# Side-chain replacements in a nanobody against a Pseudomonas DUF1987 protein

The target was a DUF1987 domain-containing protein from Pseudomonas.

Target sequence: MDNFYIDATATSPEVDFRFDQHLLSIKGESYPENAAAFYAPIVQQLRGFLESCKEVRITTNIALAYFNSSSTKMLFSIFDALDRSAQAGNHIEVNWYHDEEDETIFEFGEELKADFTSIIFNDHPITT

Starting nanobody, numbered sequentially along the chain: QVQLVESGGGLVQAGGSLRLSCAASRRISGLHGMAWFRQAPGKEREFVAKIIIAYDFETYGDSVKGRFTISRDKGKNTVYLQMDSLKPEDTAVYYCAASTGRGSAYDLGLYDYWGQGTQVTVSS

Here is the predicted structure of the unmutated complex.
């Protein structure tokens, strides 16, 4: 499966799925005008990759400085796919990066951790 | 209160380069991001670029992506805008802005602090 890349824009994050290295990355800010349209190919690629994975280790790095409510729904879909893959026997590690002073992003990460219990969720406060 | 002071504006020929600087008057705890906007005569203020301090994330408006680079001075709240391949359409007053909150880069209300602006004129 070929690696998948979307360059960041003013309203949407960079997506860098290096499937050959089992290394997934989403970083930037997310408030696209149509979140479903932006995230649909991303979720499709992620699911296709995860279906091909058997007992492998996958690292996902997420660093979103801001995301709107429609992007929140899409993040839940991404985490659901990762969690299902973990339930199927893969080792899924998610690194959640946030400004240490941003309690809102920290608390959202805690909500994801509580909802998706099969992944290994690592909180990464960024000190400045 | 934080004061933002822009410098580096001037007259330059098309195809040329300029580097703008924006310095905060004092150390800014809790700043989320710093941004550049521009306003040409008779036009609304347009988003140019933003840098998010904690992450060093750079975001660009469509009209400048690939030509302009935002950066900041390590350990200080000083932001630069390197403007390359300048066009007459880039002629505007350039404003530095800073936010403590999070939100859309295009939302002018996000930005709590604004500089006085510096004129950039690109001759053909």
């Amino acid at each position: 499966m070929d690696n998948f890349y979307i360059d960041a824009t003013a309203t949407s994050p960079e997506v860098d799925f290096r499937f050959d290295q089992h290394l997934l990355s989403i970083k930037g800010e997310s408030y696209p005008e149509n979140a479903a349209a932006f995230y649909a190919p991303i979720v499709q690629q992620l699911r296709g990759f995860l279906e091909s994975c058997k007992e492998v280790r996958i690292t996902t790095n997420i660093a979103l400085a801001y995301f709107n409510s429609s992007s929140t729904k899409m993040l839940f879909s991404i985490f659901d796919a990762l969690d299902r893959s973990a339930q199927a026997g893969n080792h899924i590690e998610v690194n959640w990066y946030h400004d240490e002073e941003d309690e809102t992003i920290f608390e959202f990460g805690e909500e994801l951790k509580a909802d998706f219990t099969s992944i290994i969720f690592n909180d990464h406060p960024i000190t400045t | 209160q934080v004061q933002l002071v822009e410098s580096g504006g001037g007259l330059v020929q098309a195809g040329g380069s300029l580097r703008l600087s924006c310095a905060a008057s004092r150390r800014i705890s809790g700043l989320h991001g710093m941004a550049w906007f521009r306003q040409a005569p008779g036009k609304e203020r347009e988003f140019v670029a933003k840098i998010i301090i904690a992450y060093d994330f750079e975001t660009y408006g469509d009209s400048v992506k690939g030509r302009f680079t935002i950066s900041r001075d390590k350990g200080k709240n000083t932001v630069y805008l390197q403007m390359d391949s300048l066009k007459p359409e880039d002629t505007a007053v350039y404003y530095c802005a800073a936010s403590t909150g999070r939100g859309s880069a295009y939302d002018l209300g996000l930005y709590d602090y604004w500089g006085q602006g510096t004129q950039v004129t690109v001759s053909s």

All structures and effects described here came from a structural model, so they are plausible predictions that no measurement has verified.

## The CDR loops and the target surface around A65 and D99

After Y55F+R102L+Y106R, the binder was predicted to hold the target far more loosely than the starting design, which remained the running best. Binder Y55 had hydrogen-bonded to the backbone of target D99, R102 had formed salt bridges with target D99 and D102, and Y106 had rested against target A10 and T11. The candidate had no reliable placement. Losing the hydroxyl and the salt bridges could both have mattered.

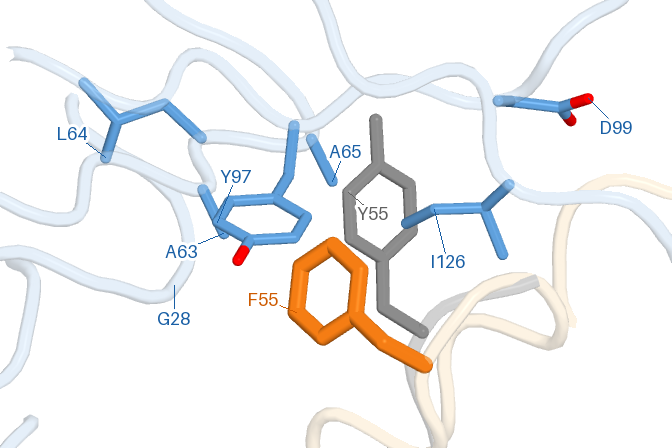
Y55F is laid onto the earlier pose, with the old side chain gray, the new one orange and target residues, including A63, D99 and I126, blue. Here and below, any dashes link polar atoms that lie close in one sampled model; a bond that most other predictions lack is treated as absent in the text.

With Y55I+R102I+G103R, the binder was expected to bind much less tightly. Isoleucine offered neither the ring of Y55 nor the charge of R102, while arginine added bulk where binder G103 had only grazed target E29, Y31 and Y66. No dependable pose emerged, and the three effects could not be separated.

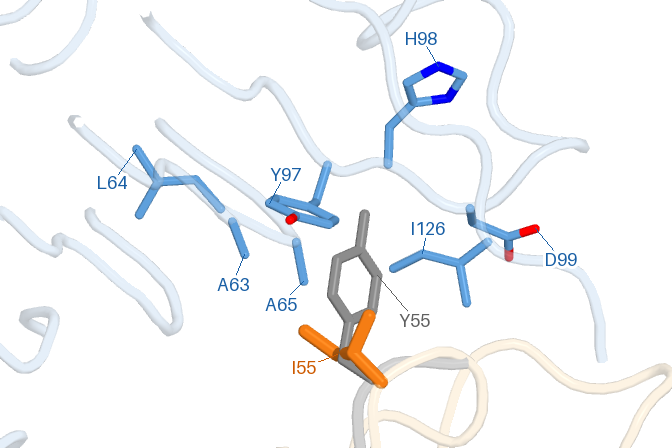
Y55I is overlaid on the earlier pose beside target A63, A65, H98, D99 and I126.

G33A alone was expected to weaken the complex greatly. Neither glycine nor alanine at this CDR1 position kept a steady contact with the target, so contacts did not explain the result. The added methyl may have disturbed the binder's own loop shape.

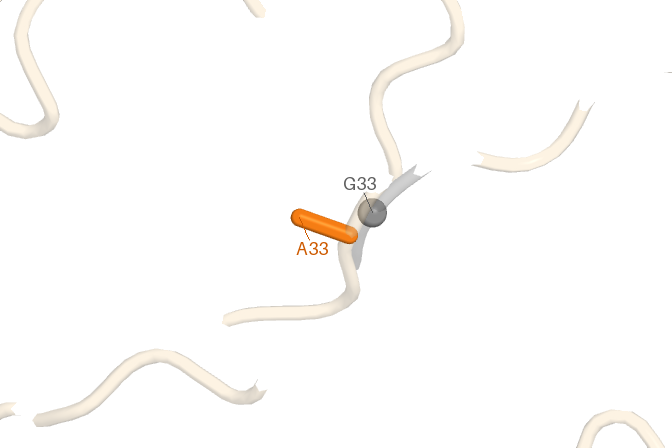
G33A is shown with no target residue near enough to draw.

Relative to the running best, I52V+F57N+S104F sharply weakened the predicted association. In CDR2, I52 had lain against target E29 and A65, and F57 against target K27, G28 and A63, while S104 in CDR3 had touched target Y31. The candidate's position was uncertain. Smaller CDR2 side chains may have covered the surface poorly, or the new ring at 104 may have crowded it.

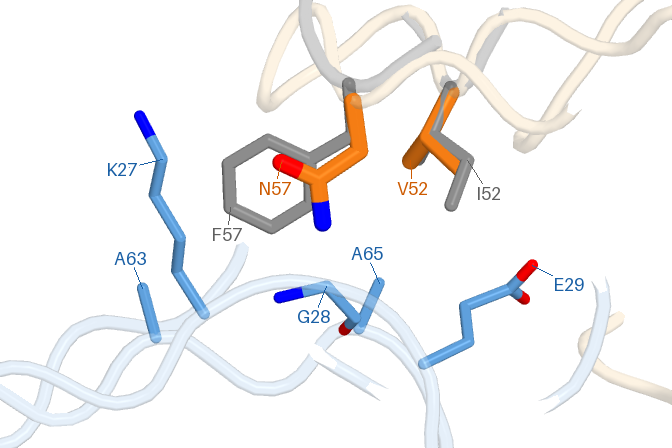
F57N and I52V are laid onto the earlier pose near target K27, G28, E29, A63 and A65.

When Y55F was assessed alone, the candidate was predicted to bind far less strongly than the running best. The tyrosine had nestled among target A63, A65, H98, D99 and I126, and with phenylalanine no convincing pose was found. Since the two differ only by a hydroxyl, the hydrogen bond to the target's D99 backbone probably helped anchor the binder.

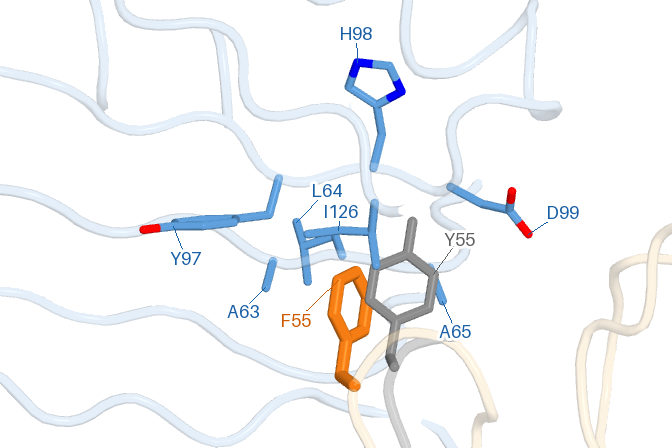
Y55F is shown among target A63, A65, H98, D99 and I126.

## CDR3, its neighbours and the target's acidic residues

After G101K+G103R+Y106F, the modelled binder held the target more tightly, and this candidate became the running best, with all three replacements carried forward. Binder K101 formed salt bridges with target D99 and E101, where glycine had made no lasting contact. R103 had no steady partner, and F106 gave up the tyrosine's contacts with target A10 and T11.

The pose also shifted. Binder K50 gained packing and a backbone hydrogen bond at target A10, and I52 reached target G28. Binder F57 left target A63, T59 left target A10, and K65 lost its hydrogen bond to the target's A8 backbone. Positive charge plausibly suited this acidic region, but no single replacement could take the credit.

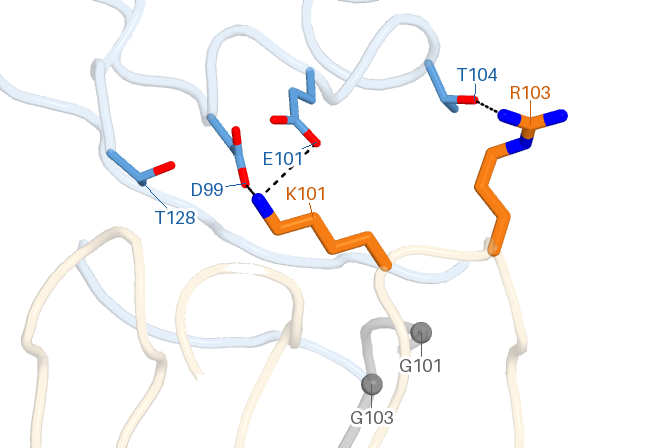
G103R and G101K are shown near target D99, E101, T104 and T128, with the old binder laid onto the new pose.

With H32S+F57R+A105W, the binder was expected to bind far less tightly than the new running best. Binder H32 had hydrogen-bonded to target E29 and touched A65, F57 had covered target A8, E14, K27 and G28, and A105 had brushed target Y66. The candidate could not be placed reliably. Serine may have been too short to reach, and arginine may have been repelled by target K27.

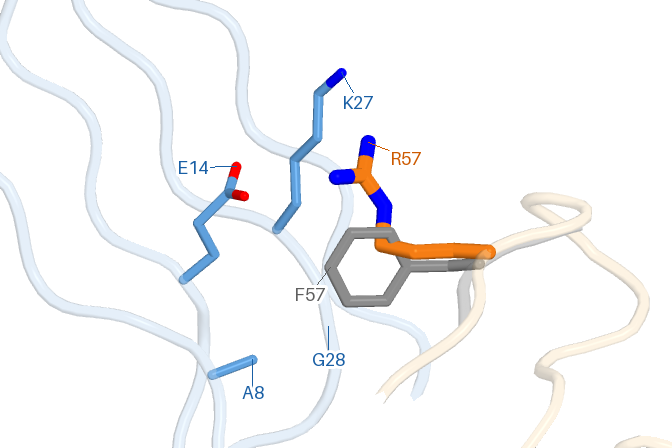
F57R is overlaid on the earlier pose beside target A8, E14, K27 and G28.

S104W was expected to weaken the complex considerably. Serine had only skimmed target Y66, whereas tryptophan pressed against both Y66 and E29 of the target. Added contact therefore did not account for the outcome. One possibility was that the large ring shielded the charged E29 from water or strained CDR3.

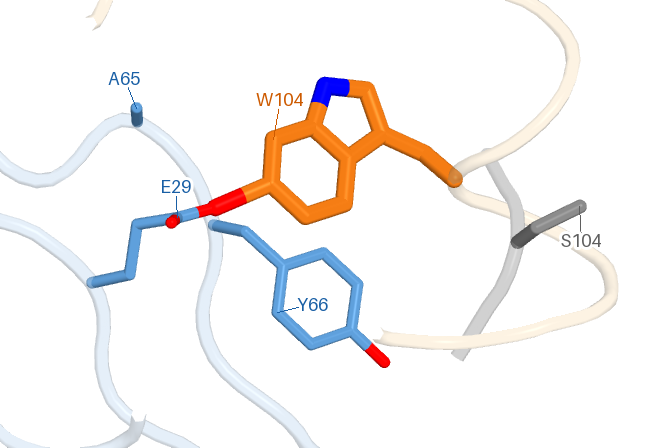
S104W is shown next to target E29, A65 and Y66.

Relative to the running best, K50F+I52Q+A54F greatly weakened the computed association. Binder K50 had joined the target's A10 backbone to its E29 side chain through a hydrogen bond and a salt bridge, neither available to phenylalanine. Glutamine put a polar group where I52 had met target G28, E29 and A65, and a ring replaced the small A54 beside target D99. With no trustworthy pose, each remained a possible cause.

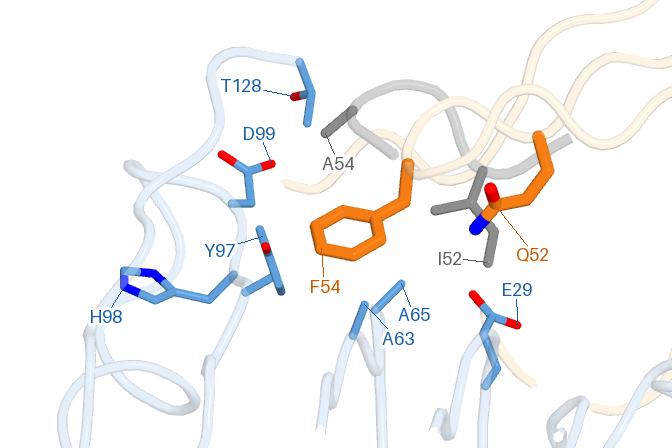
A54F and I52Q are shown with target residues including E29, A65 and D99.

Assessed for binding, the S29Y+K50L+R103L candidate was predicted to be far weaker than the running best. Binder S29 had scarcely reached target T128, and R103 had lacked a steady contact, so the most visible loss was again the polar hold of K50 on target A10 and E29. However, the pose was unresolved, and the lysine was not changed alone.

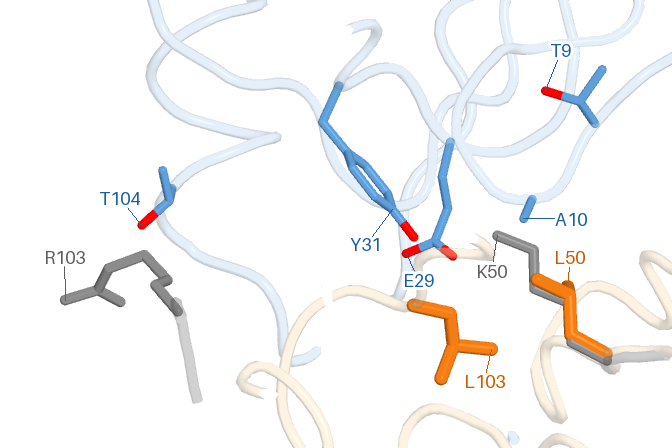
K50L and R103L are laid onto the earlier pose near target A10, E29, Y31 and T104.

After R103G, the binder was predicted to hold on much more loosely than the running best. This reversal left no reliable pose and showed that the arginine mattered in this background, although it had no steady contact to explain why. It may have attracted the acidic target from a distance, or kept CDR3 less flexible than glycine did.

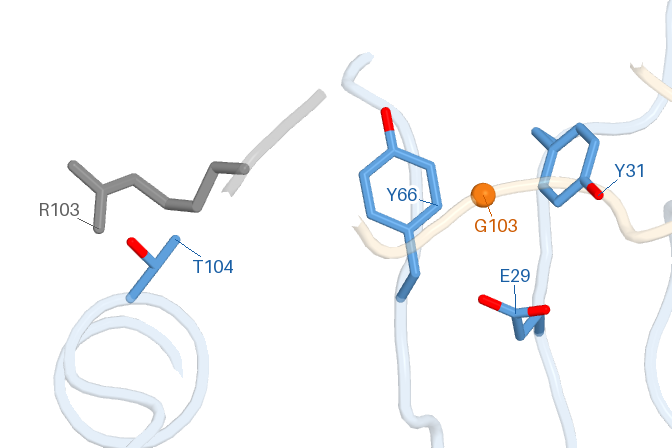
R103G is overlaid on the earlier pose with target E29, Y31, Y66 and T104.

## CDR2 against the target's strands and adjoining loops

With A54Q+Y55M+K101H, binding was expected to be far less tight. Binder A54 had sat against target D99, Y55 had hydrogen-bonded to the backbones of target L64 and D99, and K101 had paired with target D99 and E101. Methionine lacks the hydroxyl and histidine is mostly uncharged, so several polar links were probably lost together. The model settled on no clear pose.

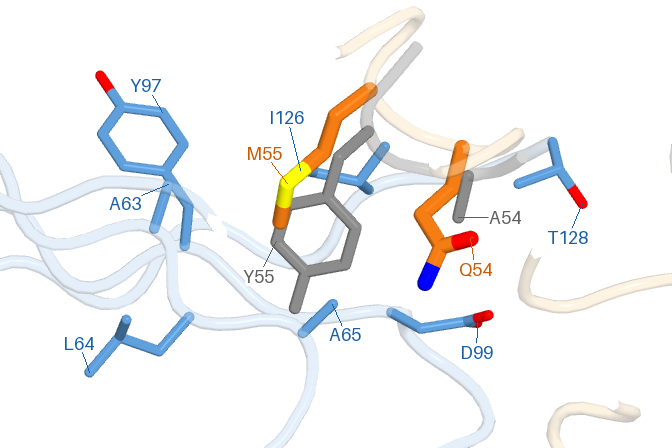
Y55M and A54Q are shown near target A63, L64, A65, D99 and I126.

I52Y on its own was expected to weaken the complex severely. Isoleucine had fitted against target G28, E29 and A65, and the tyrosine candidate could not be positioned with confidence. Glycine and alanine let a partner come close to the backbone, which may have left too little room for a long, rigid ring.

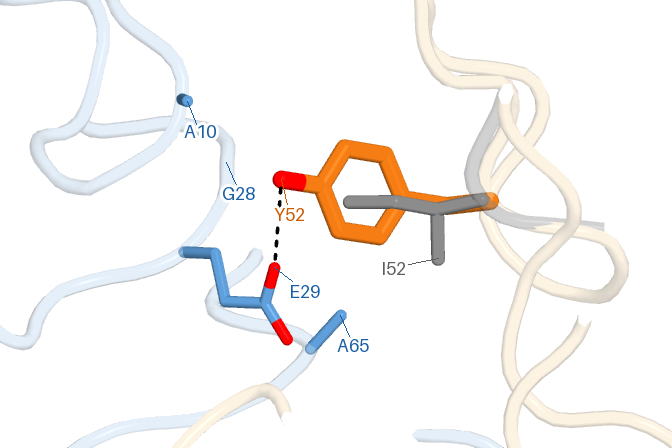
I52Y is shown beside target A10, G28, E29 and A65.

Relative to the running best, I52L strengthened the predicted association, and it was carried forward into a new running best. Leucine touched the same target residues, G28, E29 and A65, while binder Y55 lost its hydrogen bond to the target's L64 backbone. These contacts did not explain the gain. Moving the side chain's branch one carbon outward may have given a more comfortable fit at the same volume.

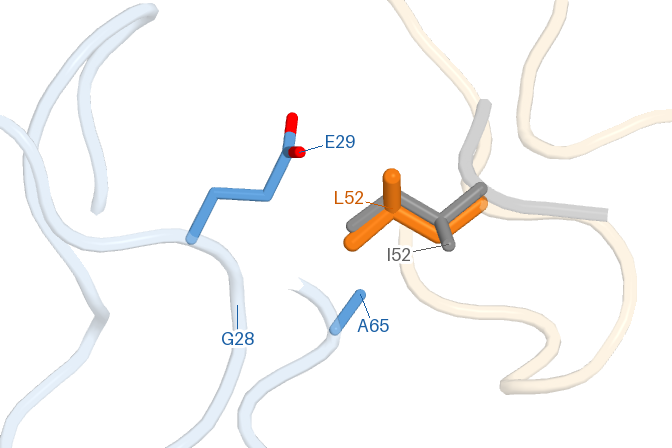
I52L is shown against target G28, E29 and A65.

When S29Q+F57K+K101T was assessed, the candidate was predicted to bind much less strongly than the running best. Threonine could not keep the salt bridges of K101 to target D99 and E101, and lysine replaced the F57 ring with a positive charge near target K27. Binder S29 had made only glancing contact with target T128. No firm pose emerged, and the individual costs stayed unknown.

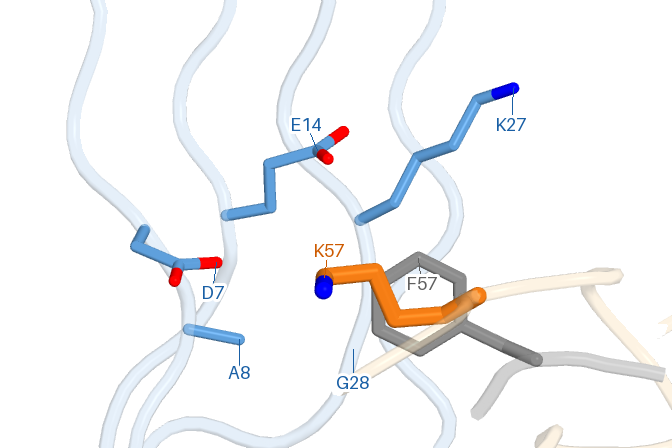
F57K is laid onto the earlier pose near target D7, A8, E14, K27 and G28.

After L52G, the modelled binder held the target far more loosely than the running best. Glycine removed the side chain that had covered target G28, E29 and A65, and the pose became uncertain. Alongside the tyrosine result, this suggested a space that needed filling but was easily overfilled.

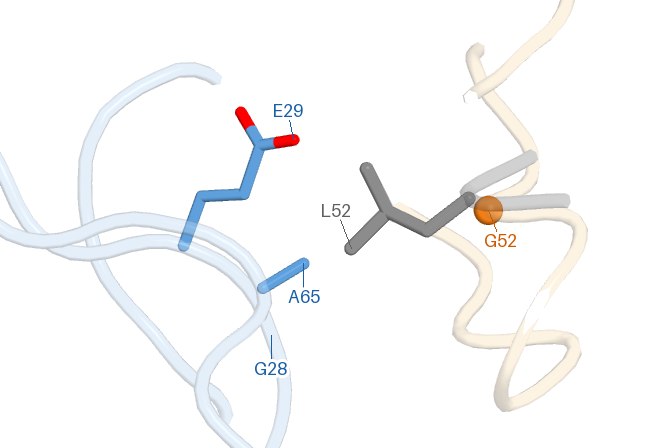
L52G is shown with target G28, E29 and A65.

With F57Y, the binder was expected to bind less tightly, so phenylalanine stayed. Tyrosine still lay against target A8, K27 and G28 but no longer touched E14. Its hydroxyl gained no hydrogen bond to the target, and may have nudged the ring aside or shed water without compensation.

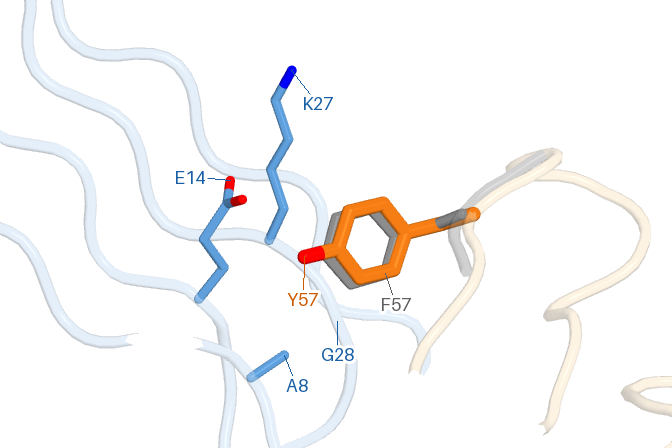
F57Y is shown beside target A8, E14, K27 and G28.

Y55F, now made on the running best containing L52, was expected to weaken the complex and was not kept. The ring stayed against target A63, L64, A65, H98 and I126 and reached Y97, but lost its packing and hydrogen bond at D99. Binder A54 also left target D99, while S29 gained a backbone hydrogen bond with target T128. The penalty was smaller than in the starting design, perhaps because the rest of the interface now held the pose.

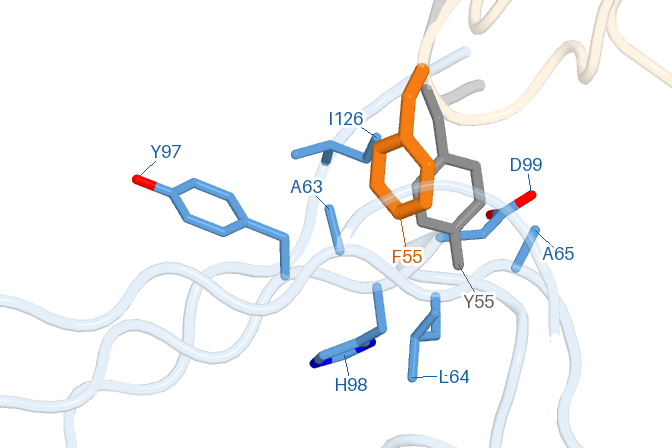
Y55F is shown among target A63, L64, A65, Y97, H98, D99 and I126.

## The interface as a whole

The best design overall carried I52L+G101K+G103R+Y106F and was predicted to bind far more strongly than the starting nanobody, with a confidently modelled interface.

Final sequence: QVQLVESGGGLVQAGGSLRLSCAASRRISGLHGMAWFRQAPGKEREFVAKILIAYDFETYGDSVKGRFTISRDKGKNTVYLQMDSLKPEDTAVYYCAASTKRRSAFDLGLYDYWGQGTQVTVSS

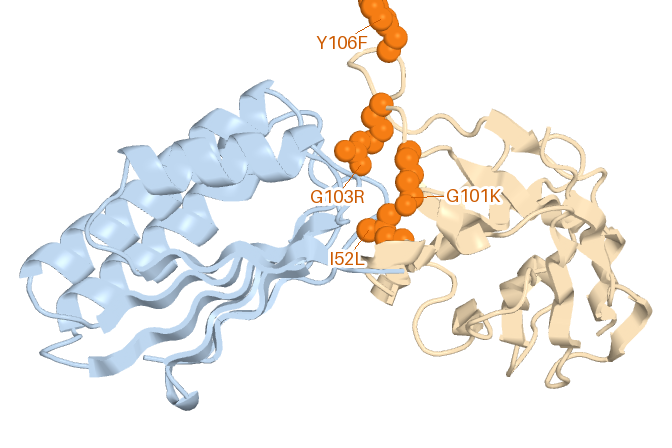
The whole final complex is shown with the target pale blue, the binder pale orange and the side chains that differ from the start as orange spheres.

The predictions favored a closely fitted CDR2: leucine at 52 against target G28, E29 and A65, phenylalanine at 57 over target A8, E14, K27 and G28, and tyrosine at 55, with its ring beside target A63, A65 and I126 and its hydroxyl at the D99 backbone. Around these, binder H32 and K50 engaged target E29, K65 paired with target D7, and A54 touched target D99, though none was tested alone. Binder F47 and T59 covered the target's A8 to A10 loop, and L108 met target Y31 and Y66.

In CDR3, the predictions favored long, positive side chains facing the target's acidic stretch. In the final model, K101 formed salt bridges with target D99 and E101, and R103 with target D102. The predictions argued against removing that arginine, dropping the hydroxyl at binder position 55 or adding one at 57, emptying position 52 or giving it a ring, placing tryptophan at 104, and enlarging G33 even to alanine.